The starting design is a 65-residue minibinder that lays its first strand alongside a strand of its target, Boletus edulis lectin.

Target sequence: MSYTVRVRVRHAKADAYFHIAEMAVWHYANGGSWFNSDGVLKLTMGGSGTSGMLRYQNDAGEEPFTVVMGVHNYKPWVHIIPDVPRNETCVVLLPQYYAGGKYSGVPIVPTCTVNNSAQRSLTATFDGTEGRDYKLDIFIG

Starting sequence: VDGADYPEVWLNNPDSDSDDEEDRWLPFKARLNDGEIEYFDPDSGEPLSPEQVRYVEDVLRRTYQ

The backbones of binder E8, W10 and N12 hydrogen-bond to target V25, M23 and A21. Binder A30 and I37 rest on target V91, while the binder's helix brings L60 and Y64 against target T89.

All structures and binding changes here come from computational prediction rather than experiment. Mutations are always in the binder, and each design is compared with the reference, the best design so far.

## Design 1: positions 8 and 21

E8->D with E21->S leaves predicted binding about the same. The shorter D8 stops packing on target H27 but still hydrogen-bonds to it and to the V25 backbone. Binder E21, in a loop, only grazes target N36, so serine probably has little to lose.

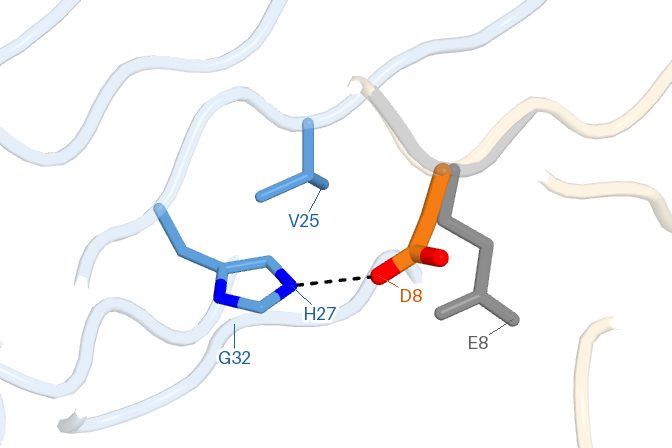
E8->D near target V25, H27 and G32, with the old side chain gray, the new one orange and target residues blue. Throughout, dashed lines are the polar contacts of just the one model drawn; the discussion ignores those that don't recur across predictions.

## Design 2: positions 4 and 8

A4->D with E8->L gives a predicted gain and becomes the reference. Leucine gives up the hydrogen bond to target H27 but packs on nonpolar V25, while loop residue D4 settles against H27. Either mutation could be responsible.

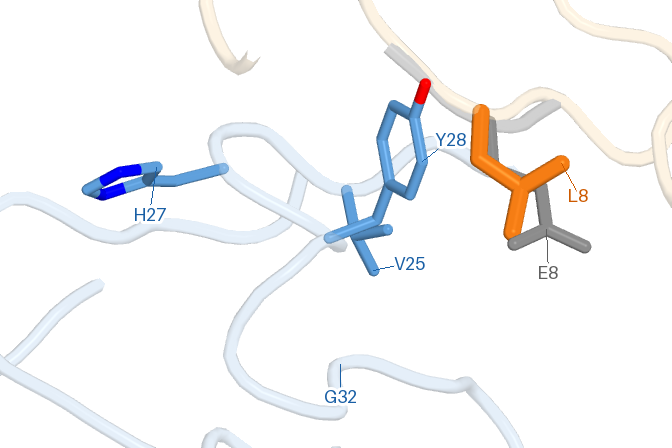
E8->L near target V25, H27 and Y28.

## Design 3: position 30

A30->D is predicted to weaken binding sharply, leaving no reliable pose. The alanine, on the second strand, touches target V91. A carboxylate there would probably shed water without finding a polar partner.

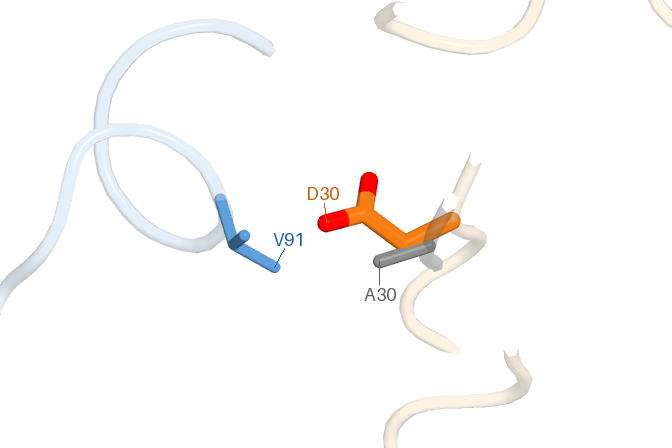
A30->D beside target V91.

## Design 4: position 8

L8->T makes little predicted difference. Threonine loses the packing on target V25 but keeps the backbone hydrogen bond, and binder Y64 picks up target A21. Leucine's packing therefore seems dispensable.

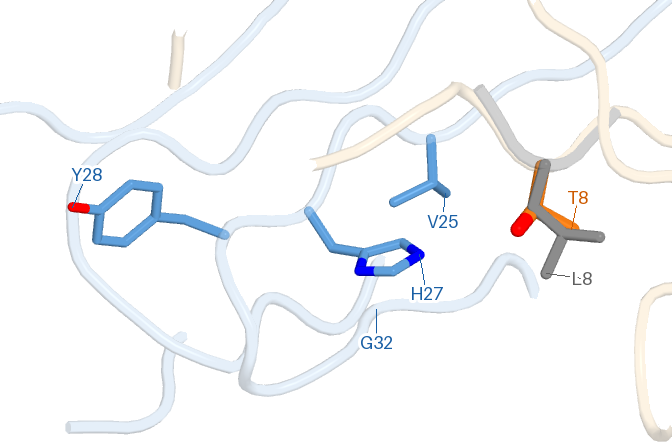
L8->T near target V25, H27 and Y28.

## Design 5: positions 9 and 11

V9->W with L11->F brings a large predicted loss, and the binder has no dependable placement. Both original side chains pack on target E22 from the pairing strand. Aromatic rings may be too bulky here, though one alone could explain the result.

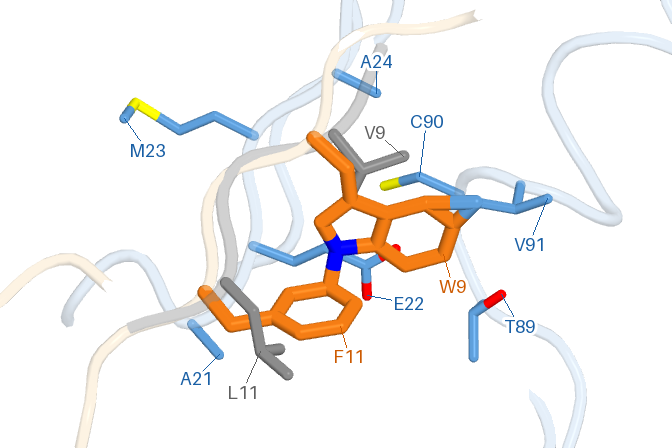
V9->W and L11->F near target E22, M23 and V91.

## Design 6: positions 6 and 30

Y6->S with A30->I is predicted to weaken binding greatly, and the pose becomes uncertain. Serine removes the ring lying on target Y28, while branched isoleucine may crowd target V91. Their effects cannot be separated.

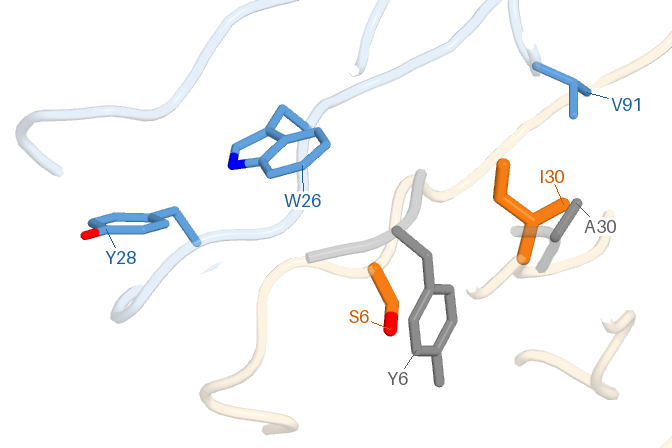
Y6->S and A30->I near target W26, Y28 and V91.

## Design 7: positions 7 and 60

P7->A with L60->Y is predicted to strengthen binding, making this the reference. Alanine keeps proline's contact with target W26 but loses P95. On the helix, tyrosine retains the packing on target T89 and also packs on and hydrogen-bonds to E22.

Binder D4 gains a backbone hydrogen bond to target H27, while D5 and L8 lose packing on target W26 and V25. A hydroxyl meeting a carboxylate is a plausible source of the gain, but Y60 is not tested alone.

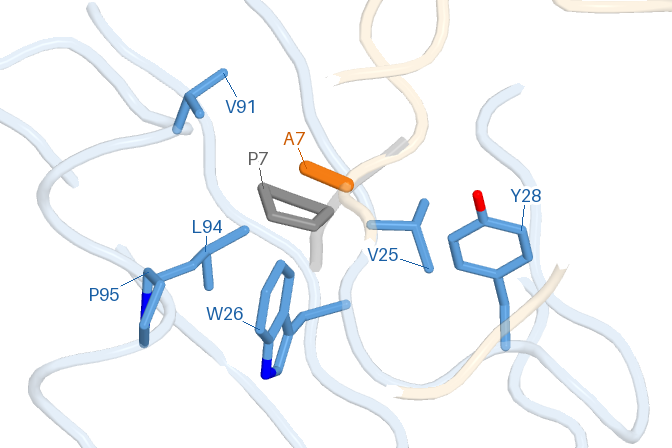
P7->A near target W26, L94 and P95.

## Design 8: positions 6 and 32

With Y6->F and L32->V, predicted binding holds steady. F6 makes a backbone hydrogen bond to target Y28, and V32 packs on target V91 and V92, which leucine only brushed. These conservative swaps add contacts without evident benefit.

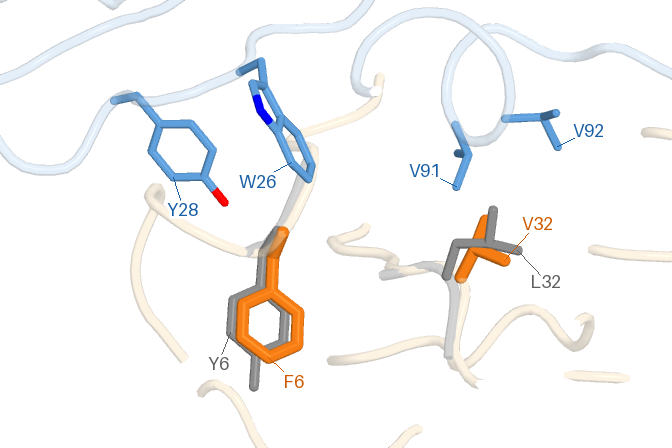
Y6->F and L32->V near target Y28, V91 and V92.

## Design 9: positions 8, 30 and 32

L8->A, A30->R and L32->E together cause a large predicted loss, with no trustworthy pose. Alanine removes the side chain touching target Y28, and the other mutations put charges by target V91 and V92. Design 3 makes charge on this nonpolar patch a likely contributor.

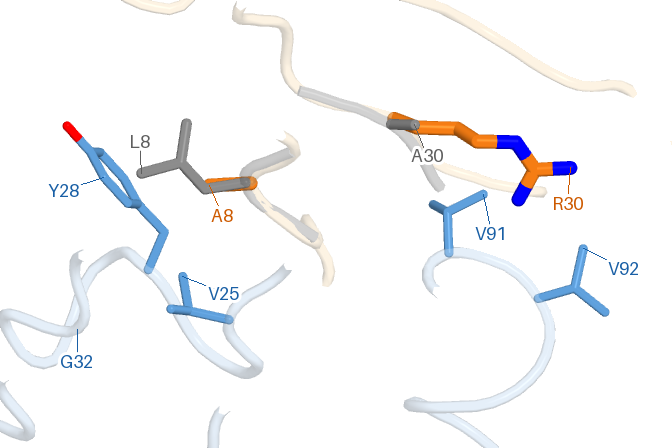
L8->A and A30->R near target V25, Y28 and V91.

## Design 10: positions 30 and 63

A30->S with T63->I is essentially neutral in the prediction. Serine still packs on target V91, suggesting that position 30 accepts a small, uncharged residue even if it is polar. In the helix, I63 preserves threonine's packing on target A21 and backbone hydrogen bond to Q57.

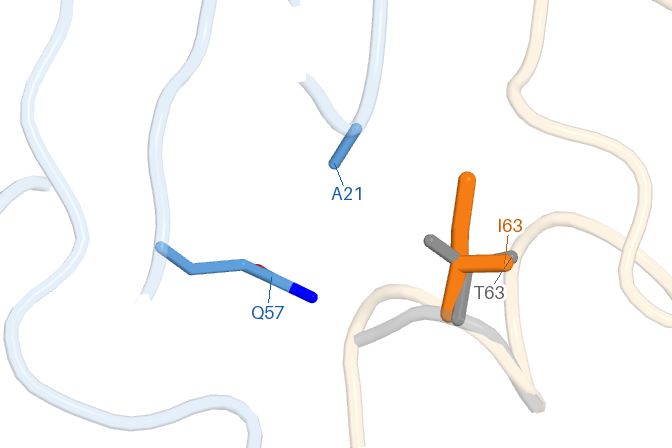
T63->I near target A21 and Q57.

## Design 11: positions 12 and 21

Predicted binding hardly moves with N12->D and E21->T. D12 packs and pairs its backbone with target A21, just as asparagine does. T21 loses glutamate's hydrogen bond to target N36, which appears to contribute little.

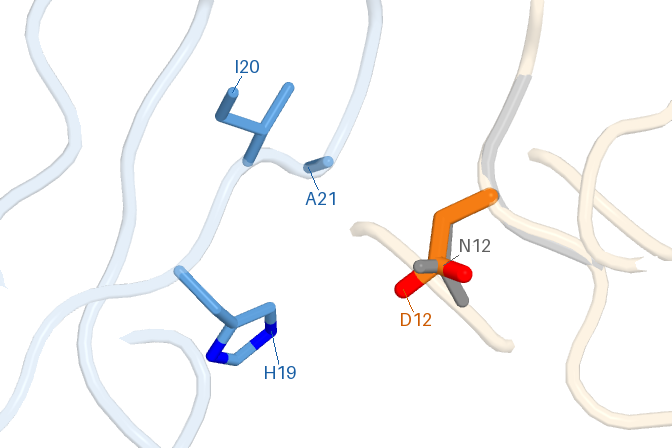
N12->D near target H19, I20 and A21.

## Design 12: position 8

L8->N produces a large predicted gain and becomes the reference. Asparagine keeps the backbone hydrogen bond to target V25 but drops leucine's contact with Y28, which binder K29 also leaves. Binder D4 now packs on target Y28 and hydrogen-bonds to the A29 backbone, while binder G3 takes over its backbone bond to target H27.

The benefit may thus be indirect, letting the binder's N-terminus settle differently. Yet threonine gave no gain in an earlier background, and N8's own contacts do not explain the difference.

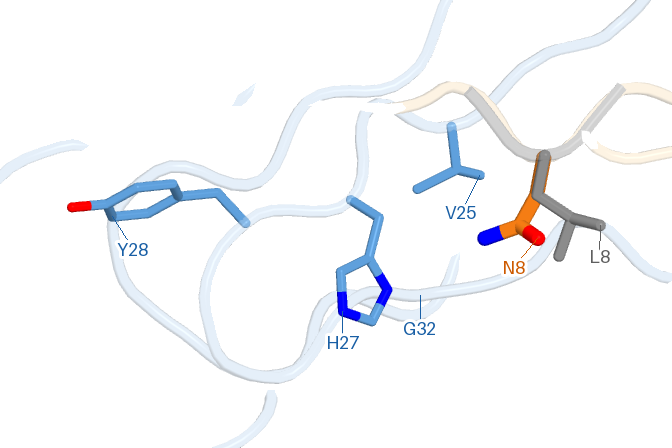
L8->N near target V25, H27 and Y28.

## Design 13: positions 4 and 64

D4->E with Y64->V is predicted to weaken binding. The longer E4 loses the hydrogen bond to target A29 and barely reaches Y28, and binder G3 and D5 lose backbone bonds to target H27. V64 still touches target R55 but gives up tyrosine's hydrogen bond to E22 and packing on R86 and T89. Both ends loosen, so either mutation may be costly.

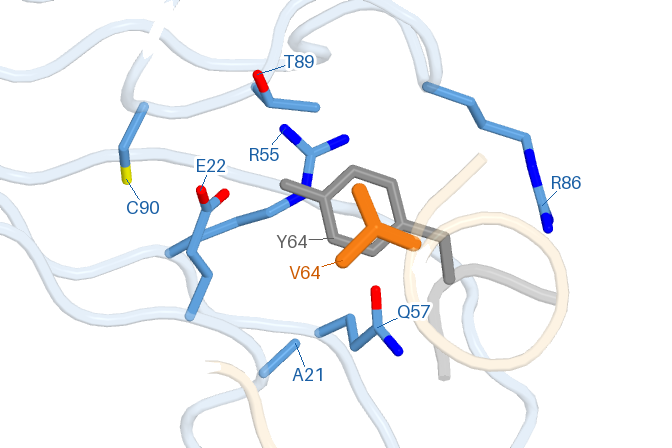
Y64->V near target E22, R55, R86 and T89.

## Design 14: positions 12 and 31

N12->L with R31->E leads to a predicted loss. Leucine preserves the contacts with target A21, while the charge reversal on the second strand removes only a glancing touch on target V91. Farther away, binder D4 loses target Y28 and A29, and binder E21 its hydrogen bond to target N36. The local contacts offer no clear cause.

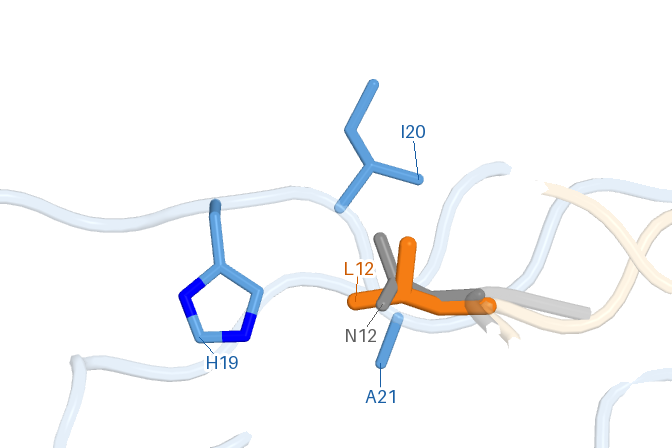
N12->L near target H19, I20 and A21.

## Design 15: positions 9 and 60

For V9->E with Y60->F, the predicted loss is large and no convincing pose emerges. Both positions touch target E22. Glutamate would bring a like charge next to it, and phenylalanine lacks the hydroxyl that bonds to it. Repulsion, the missing bond or both could be responsible.

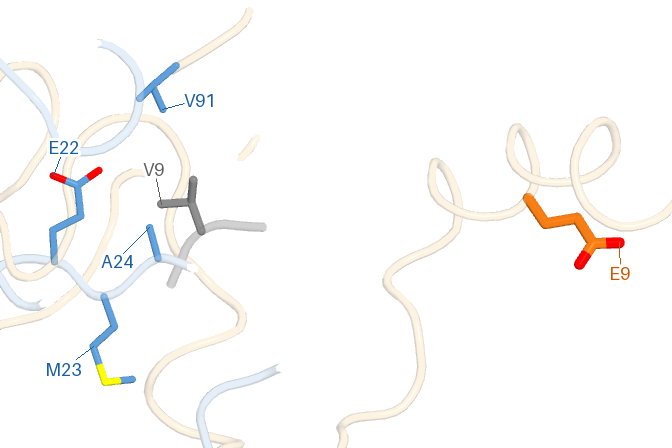
V9->E, laid onto the reference's pose, near target E22, M23 and V91.

## Design 16: positions 5, 12 and 65

D5->N, N12->L and Q65->H yield a predicted gain and are carried forward. N5 keeps its contacts with target W26 and H27, as L12 does with A21. The terminal H65 retains a backbone hydrogen bond to target R86 and adds packing on target loop residues A60 and G61.

That packing may help, though no mutation is isolated. Since L12 appears here too, R31->E becomes the likelier cause of the loss in design 14.

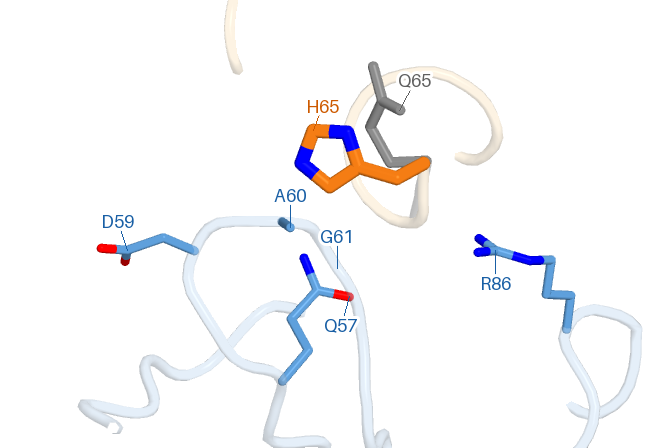
Q65->H near target A60, G61 and R86.

## Design 17: positions 4, 6 and 12

D4->E, Y6->F and L12->I are together predicted to weaken binding. E4 again misses the hydrogen bond to target A29, and F6 loses tyrosine's side-chain bond to target H27, a bond absent from the reference for design 8. I12 keeps the contacts with target A21.

Binder Y64 gains contacts, but H65 leaves target A60 and G61. The lost hydrogen bonds are plausible causes, without either being singled out.

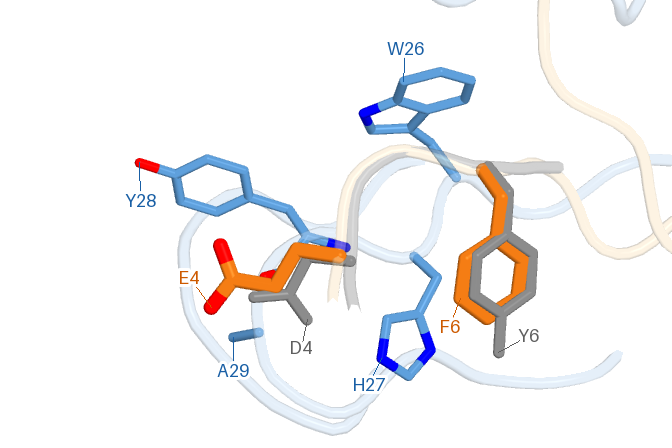
Y6->F and D4->E near target H27, Y28 and A29.

## What the predictions favor

Design 16 is the best overall, with a confidently modelled interface and a large predicted gain over the start. It carries A4->D, D5->N, P7->A, E8->N, N12->L, L60->Y and Q65->H.

Final sequence: VDGDNYANVWLLNPDSDSDDEEDRWLPFKARLNDGEIEYFDPDSGEPLSPEQVRYVEDVYRRTYH

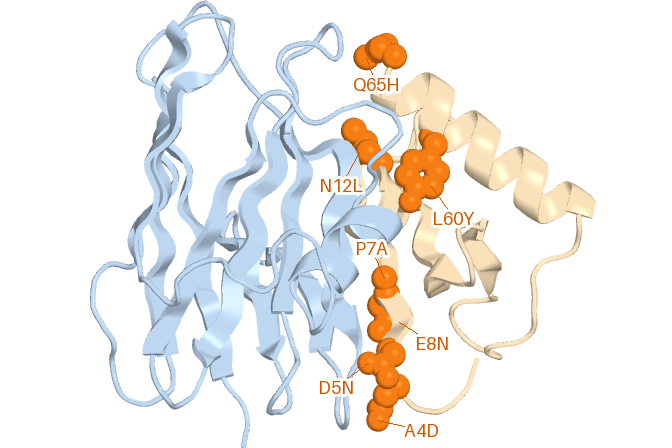
The final complex, with the target pale blue, the binder pale orange and side chains that differ from the start as orange spheres.

The predictions favor a binder strand whose backbone pairs with target A21, M23, V25 and H27, with binder W10 spread across target M23 to V25 and W34. Asparagine at position 8 is the best-supported single mutation, while position 12 appears tolerant. Binder D4 and Y6 seem suited to hydrogen bonding with target A29 and H27.

Around target E22, the models favor aliphatic V9 and L11 together with tyrosines at 60 and 64, whose hydroxyls reach the carboxylate. H65 may usefully extend the interface. Against target V91, position 30 appears to need alanine or serine.

The clearest thing to avoid is aspartate at 30. Evidence from combined mutations also argues against large residues there, aromatics at 9 and 11, an acid at 9, glutamate at 4 or 31, and removing the tyrosine hydroxyls that face target E22.